A proline on a helix of the flagellar biosynthesis repressor FlbT was the landmark of this binding site, which also took in a patch lined by phenylalanines, several charged residues and the C-terminal tail. The binder set against this target was a helical minibinder of 73 residues. Every structure and outcome here came from computer modelling, and none was measured.

Target sequence: MTLKLTLKPGERIAINGAVLVNGDRRAVFAVENQARILREKDILRPHEADSPAKQIYLPIMMMALEPEEKERFLPHYEARLTEFAEAVTDAAALQTCARLAAAVANEEFYLALTLCRRLIEFEKTRLAHVA

Starting binder sequence: GMTEEERKEFLELFREFEEGLREAKRKGKLDSEKQWELMKKIYRFFNRYPEDPFLERYRKEFLKHLKENIFSQ

Structure prediction before any mutation:
């Protein structure tokens, strides 16, 4: 199946590690084969990694965008995941951490990002339910 | 590295976060929006100075607060 990508004016997208900035008009592309894609909403800038789970997300995202730089970012990812897992007792969140670690070990970085978004949601849910 | 002014600013944010947790225990309810914004500001310091020994001590203490008060079941 061909993937349809619709880009808003000025929207950023990462395709196979290249970051594209759309022009001043809506653009539509048909992607006819597999590609590593991060939409603007899924791109985290370094200064935006402002929670424990987002600090895990950032190095994984960098490895997804630049796999040849894996050795640079892997230690940061490992430190942040370890300290997050040590701070959490929730069984489902710990299972997500384990699945995330397995995904990174297999270099399945886009799956790891999906799992990490679940950890970000866990943080938001926990903060909202304290009391 | 961090300036003295930045250290004072960070300590004020950290103190405010801790006070919000103590107030939540007294009131039985956390001001979630305020604590979330404080956490973001604290983490922006961690991001700006990722290997600063002063901040590394507080990163560990911050995660302890999260474990005890927010991430616990």
């Amino acid at each position: 199946m061909t993937l349809k990508l619709t880009l808003k004016p000025g929207e950023r997208i990462a395709i196979n590690g290249a970051v594209l900035v759309n022009g001043d008009r809506r653009a539509v592309f048909a992607v006819e084969n597999q590609a590593r894609i991060l939409r603007e909403k899924d791109i985290l800038r370094p200064h935006e990694a402002d929670s424990p789970a987002k600090q895990i997300y950032l190095p994984i995202m960098m490895m997804a965008l630049e796999p040849e730089e894996k050795e640079r970012f892997l230690p940061h990812y490992e430190a942040r995941l370890t300290e997050f897992a040590e701070a959490v007792t929730d069984a489902a969140a710990l299972q997500t951490c384990a699945r995330l670690a397995a995904a990174v070990a297999n270099e399945e970085f886009y799956l790891a990002l999906t799992l990490c978004r679940r950890l970000i949601e866990f943080e938001k849910t926990r903060l909202a339910h304290v009391a | 590295g961090m300036t003295e002014e930045e250290r004072k600013e960070f300590l004020e944010l950290f103190r405010e976060f801790e006070e919000g947790l103590r107030e939540a225990k007294r009131k039985g309810k956390l001001d979630s929006e305020k604590q979330w914004e404080l956490m973001k500001k604290i983490y922006r310091f961690f991001n700006r100075y990722p290997e600063d020994p002063f901040l590394e001590r507080y990163r560990k203490e911050f995660l302890k607060h999260l474990k005890e008060n927010i991430f616990s079941q």

Each design carried one or two substitutions in the best binder so far, called the template.

Serine in place of Lys40, with leucine in place of Phe46, was predicted to be very harmful. Both sat on the binder's second helix, where Lys40 had rested against target Asp50 and Phe46 had grazed target Gln55. The design had no reliable modelled position on the target, and neither substitution could be singled out.

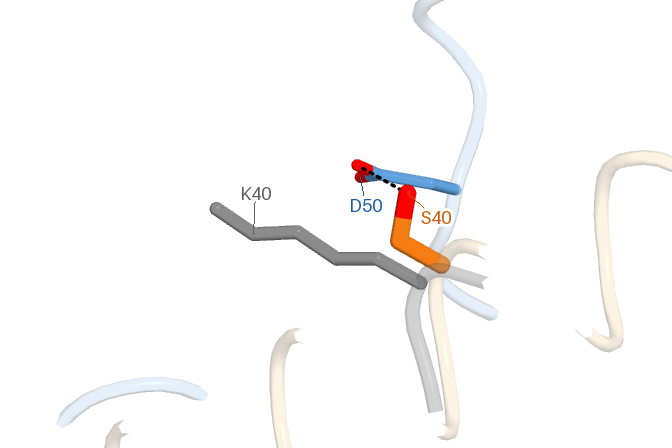
Serine (orange) in place of binder Lys40 (gray), with target Asp50 (blue). Throughout, dashed lines are the polar contacts of just the one model drawn; some don't hold up in repeat predictions, and the text doesn't count them.

Phenylalanine in place of Tyr43 was also predicted to be very harmful. From the second helix, the tyrosine had lain across target Asp50, Ser51, Pro52 and Gln55. Removing only its hydroxyl left no convincing complex. A polar tip may have suited this largely polar surface, although the tyrosine had shown no hydrogen bond to the target.

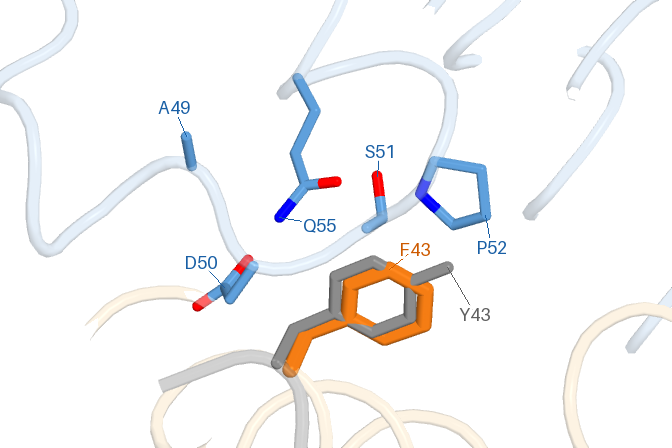
Phenylalanine in place of binder Tyr43, with target Ala49, Asp50, Ser51, Pro52 and Gln55.

Severe harm was predicted for leucine in place of Asn69. This third-helix asparagine had only brushed target Val130, so its contacts did not explain why the binder could no longer be placed with confidence.

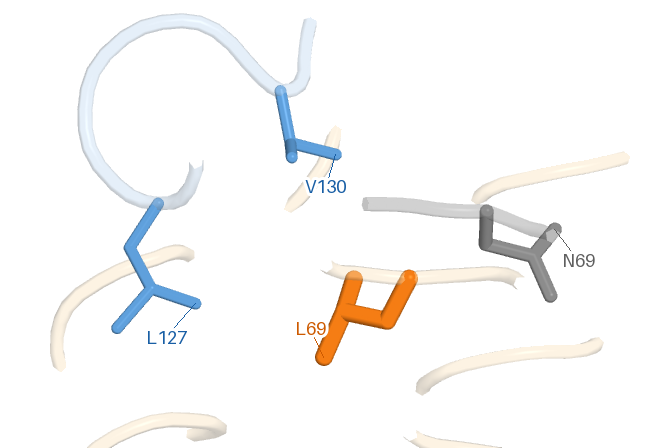
Leucine in place of binder Asn69, with target Leu127 and Val130.

A design with asparagine in place of Lys40 and tryptophan in place of Tyr43 came out as very harmful to predicted binding. No dependable arrangement emerged. The larger ring may have fitted poorly around target Pro52, or the positive charge beside target Asp50 may have been missed.

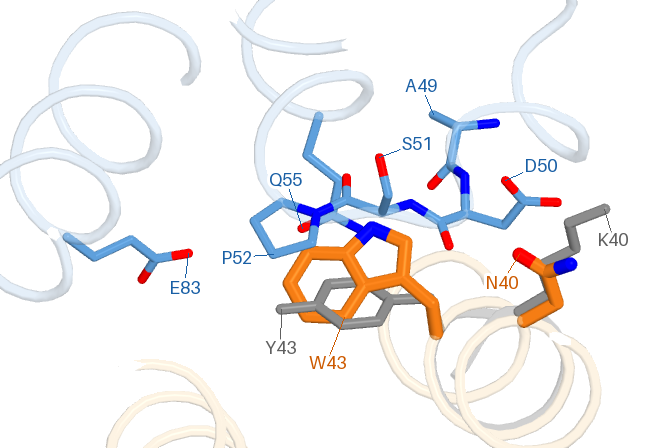
Tryptophan in place of binder Tyr43 and asparagine in place of Lys40, overlaid on the template's pose, with target Asp50, Pro52, Gln55 and Glu83.

Lysine in place of Glu61, together with aspartate in place of Asn69, was predicted to be strongly harmful. On the third helix, position 61 had no lasting target contact before or after, and Asp69 skimmed target Val130 as asparagine had. The losses lay elsewhere: binder Arg44's salt bridge to target Asp50, binder Arg59's hydrogen bond to target Gln55, and binder Leu63's contact with target Pro52. The altered charges may have shifted the helices indirectly.

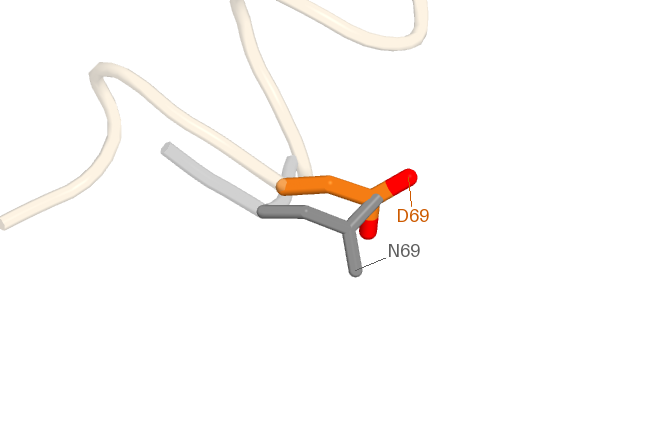
Aspartate in place of binder Asn69, with no target residue near enough to draw.

Tryptophan in place of Asn69 was likewise expected to be very harmful, and it yielded no trustworthy complex. Aliphatic, acidic and aromatic replacements had now all appeared in poor designs, which suggested that this asparagine mattered to the binder's own shape.

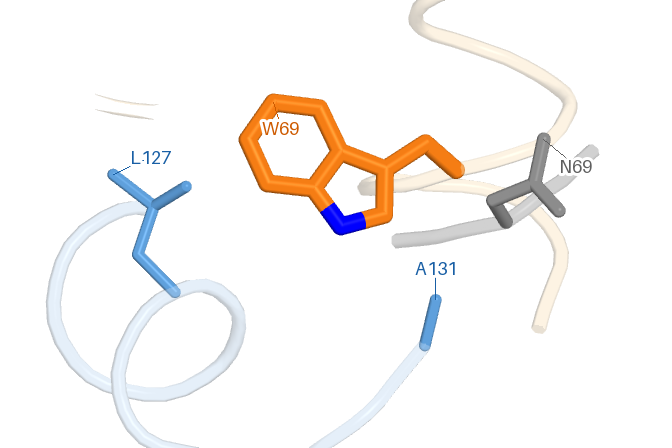
Tryptophan in place of binder Asn69, with target Leu127 and Ala131.

Methionine in place of Leu63 was predicted to be helpful, and this design became the template. Both side chains reached from the third helix to target Pro52 and Glu83, but the flexible, unbranched methionine may have settled between them more easily. The gain came even though binder Arg44 lost its salt bridge to target Asp50 and binder Arg59 its hydrogen bond to target Gln55.

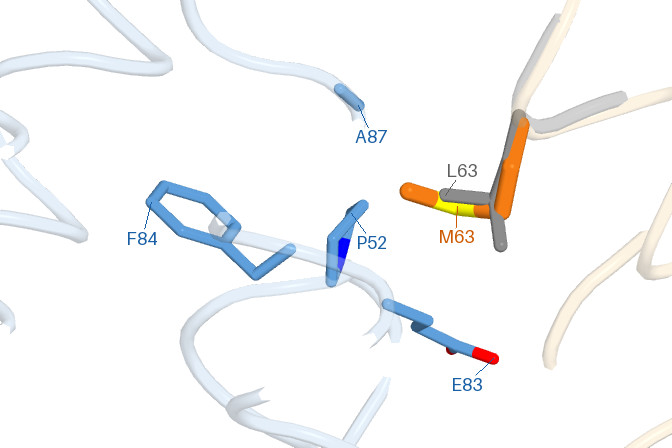
Methionine in place of binder Leu63, with target Pro52, Glu83, Phe84 and Ala87.

Lysine in place of Arg59, paired with tyrosine in place of Phe71, was predicted to be harmful. The third-helix lysine kept the salt bridge to target Glu83 and stayed near the like charge of target Arg80. In the binder's terminal loop, Phe71 had nestled among target Phe84, Ala87, Val88, Phe122, Glu123 and Arg126. Tyrosine added a hydrogen bond to Glu123 and gave up the packing against Arg126, while keeping a backbone hydrogen bond to it. These small differences did not reveal which substitution was responsible.

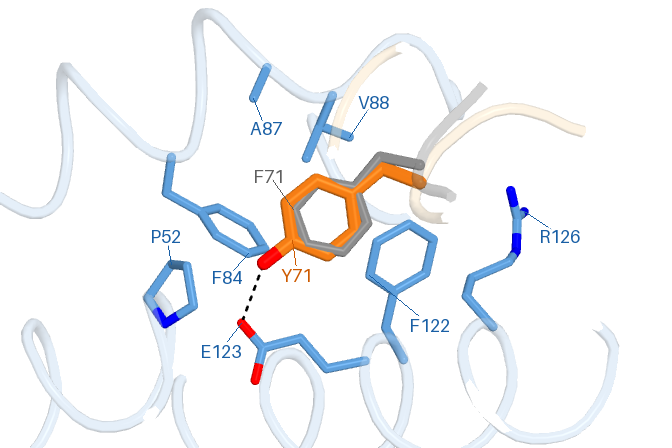
Tyrosine in place of binder Phe71, with target Phe84, Val88, Phe122, Glu123 and Arg126.

For arginine in place of Phe71, the predicted effect was very harmful. The binder had no credible placement, probably because a charged side chain was a poor substitute for an aromatic ring in the target's mostly hydrophobic pocket.

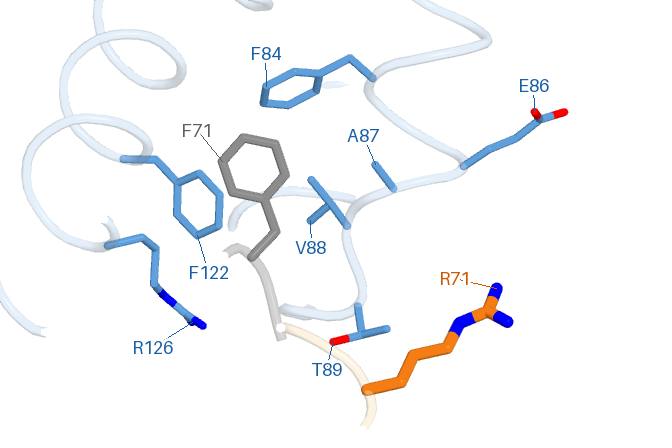
Arginine in place of binder Phe71, overlaid on the template's pose, with target Phe84, Ala87, Val88, Phe122 and Arg126.

Leucine in place of Trp36, combined with tyrosine in place of Phe71, was predicted to be helpful, and both entered the template. On the second helix, Trp36 had covered target Glu123, Lys124 and Leu127, whereas leucine met only Leu127. Binder Tyr71 again formed a hydrogen bond to target Glu123. Removing the bulky tryptophan may have given that glutamate room to accommodate the hydroxyl, but neither substitution was tested alone.

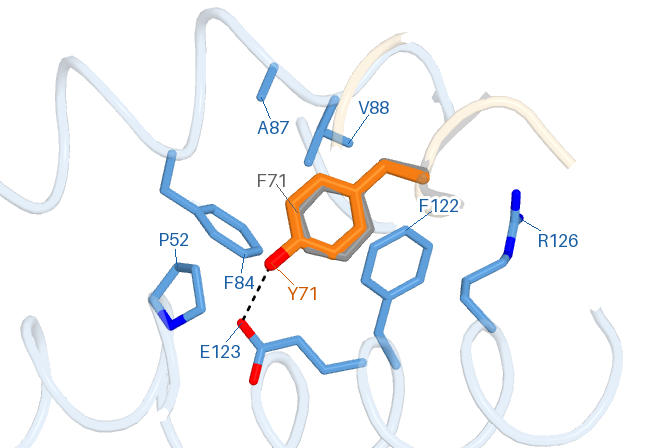
Tyrosine in place of binder Phe71, with target Phe84, Ala87, Phe122, Glu123 and Arg126.

Harm was predicted for methionine in place of Tyr43 with arginine in place of Lys67. Methionine touched the same target residues as tyrosine had, and the third-helix arginine still leaned on target Ala87. Binder Arg59 regained its hydrogen bond to target Gln55, but target Leu127 lost both its backbone hydrogen bond with binder Ser32 and its packing with binder Leu36. That loosening may have accounted for the decline.

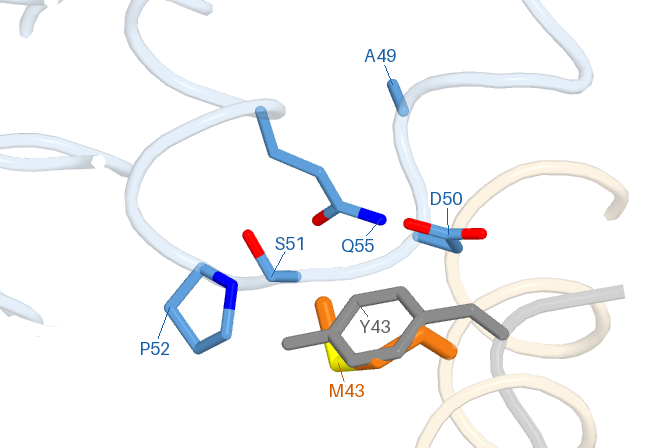
Methionine in place of binder Tyr43, with target Asp50, Ser51, Pro52 and Gln55.

Arginine in place of Met39, along with asparagine in place of Ser72, was predicted to be harmless but no real help, so the template stayed. Met39 on the second helix had pressed against target Leu127. Arginine only grazed that residue and target Asp50, and binder Leu36 lost its hold on Leu127 too. In the terminal loop, Ser72 had scarcely reached the target, while asparagine lay against target Val88 and Thr89 and hydrogen-bonded to the Ala87 and Thr89 backbones and the Thr89 side chain. A gain and a loss may have cancelled.

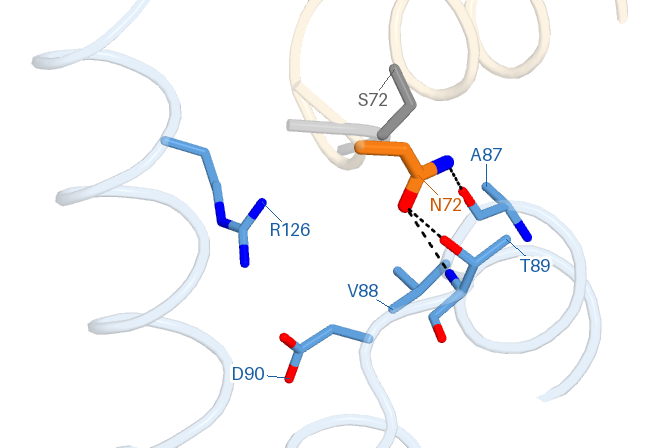
Asparagine in place of binder Ser72, with target Ala87, Val88, Thr89, Asp90 and Arg126.

With aspartate in place of Gly28 and tryptophan in place of Tyr71, the predicted effect was about neutral, and neither was kept. Loop position 28 remained at the fringe, by target Ala131. Tryptophan lost the hydrogen bond to target Glu123 but added packing against target Pro52 and Arg126, suggesting that the pocket could take a larger ring in this template.

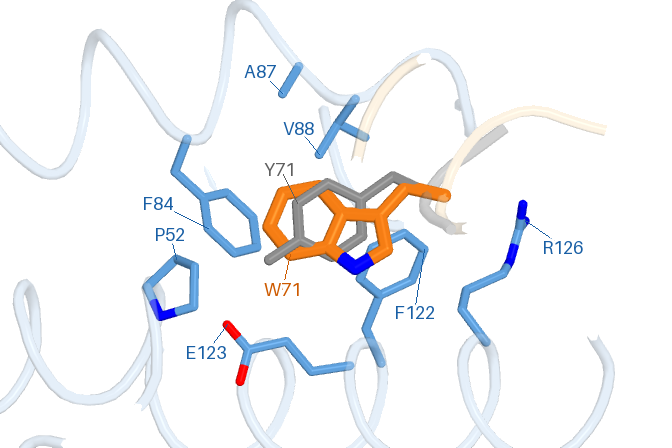
Tryptophan in place of binder Tyr71, with target Pro52, Phe84, Phe122, Glu123 and Arg126.

On its own, arginine in place of Met39 was predicted to be very harmful. It lay against target Leu127 and hydrogen-bonded to its backbone, but binder Leu36 lost contact there, and binder Ser32 switched its hydrogen bond to the backbone of target Ala128. The charged side chain seemed to disturb the cluster around Leu127. By comparison, binder Asn72 had apparently offset this cost in the earlier pairing.

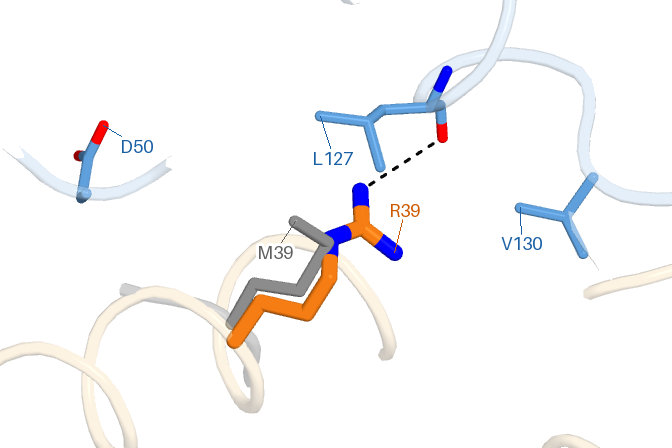
Arginine in place of binder Met39, with target Asp50, Leu127 and Val130.

Histidine in place of Arg59 was predicted to be harmless, with no gain to carry forward. A hydrogen bond replaced the salt bridge to target Glu83, and both the packing and the like-charge encounter with target Arg80 disappeared. Less attraction may have been balanced by less repulsion.

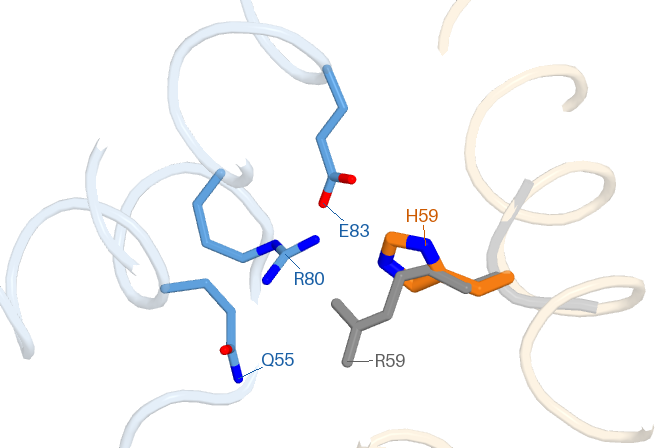
Histidine in place of binder Arg59, with target Gln55, Arg80 and Glu83.

Isoleucine in place of Gln35, with asparagine in place of Ser72, was predicted to be helpful and gave a new template. On the second helix, Gln35 had made no lasting contact, and isoleucine just reached target Leu127. Binder Asn72 again hydrogen-bonded to target Ala87 and Thr89, its amide well suited to exposed backbone groups. Binder Met39 and Phe62 gained contacts with target Ser51 and Pro52 respectively, while binder Leu30 left target Val130. Asparagine seemed the likelier contributor, though this design did not separate the two.

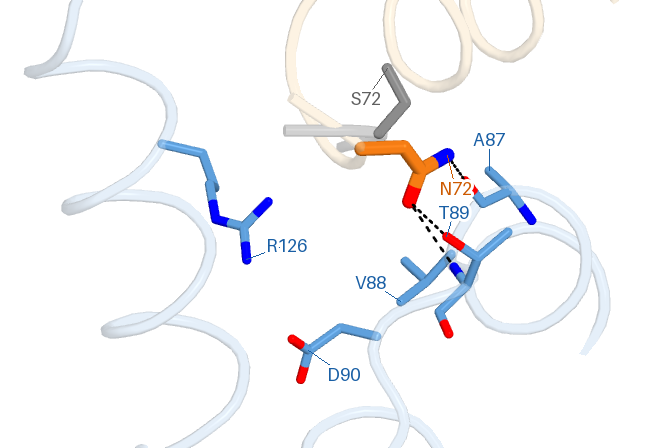
Asparagine in place of binder Ser72, with target Ala87, Val88, Thr89, Asp90 and Arg126.

Phenylalanine in place of Tyr43, plus tryptophan in place of Tyr71, was predicted to be highly harmful. The pair removed the hydroxyls near target Asp50 and Glu123, and no reliable complex resulted. Suspicion fell mainly on binder Phe43, which had done the same alone in an earlier template.

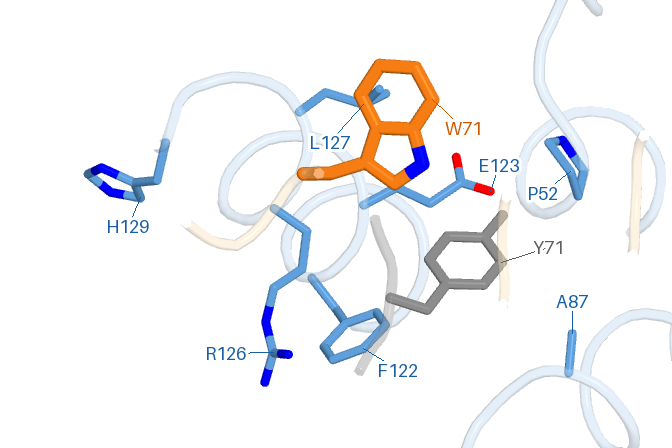
Tryptophan in place of binder Tyr71, overlaid on the template's pose, with target Pro52, Ala87, Phe122, Glu123 and Arg126.

Alanine in place of Ser32 and threonine in place of Ile70 were together expected to be very harmful, and the binder's position became uncertain. Alanine lacked a hydroxyl for the hydrogen bond from the second helix to the backbone of target Leu127. Threonine offered less hydrophobic surface where the third helix had met target Arg126 and Leu127. Either loss could have been responsible.

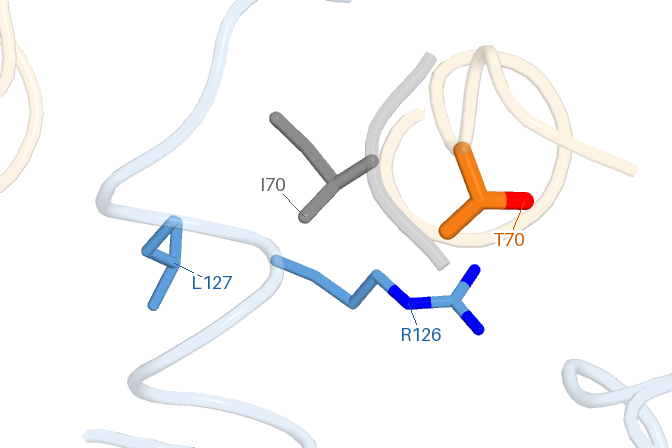
Threonine in place of binder Ile70, overlaid on the template's pose, with target Arg126 and Leu127.

The best design overall had acquired Ile35, Leu36, Met63, Tyr71 and Asn72. Its modelled interface was confident, and its predicted binding was far better than that of the starting binder.

Final binder sequence: GMTEEERKEFLELFREFEEGLREAKRKGKLDSEKILELMKKIYRFFNRYPEDPFLERYRKEFMKHLKENIYNQ

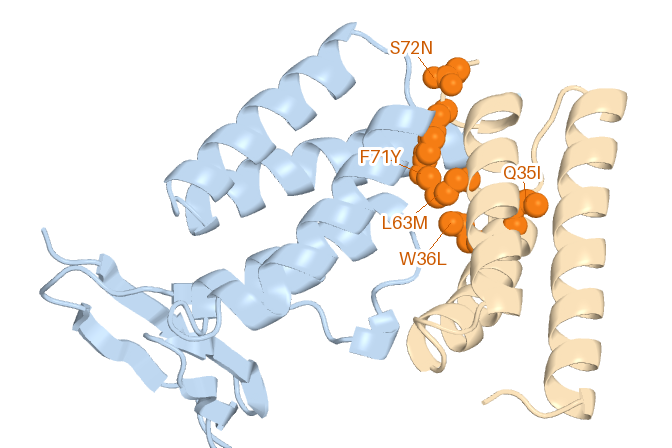
The final complex, with the target in pale blue, the binder in pale orange and the side chains that differ from the start as orange spheres.

Taken together, the predictions favored an aromatic ring at binder position 71 for the pocket of target Phe84, Val88 and Phe122, with asparagine at binder position 72 to hydrogen-bond to target Ala87 and Thr89. Around target Pro52 they favored binder Tyr43 and a flexible methionine at 63. Target Leu127 was best served by hydrophobic side chains at binder positions 36, 39 and 70 and a hydrogen bond from binder Ser32, although only position 39 was tested alone. Binder position 59 accepted either arginine or histidine opposite target Glu83. In the binder, the predictions argued against arginine at 39 or 71, against removing the hydroxyl of Tyr43, and against replacing Asn69, however little it touched the target.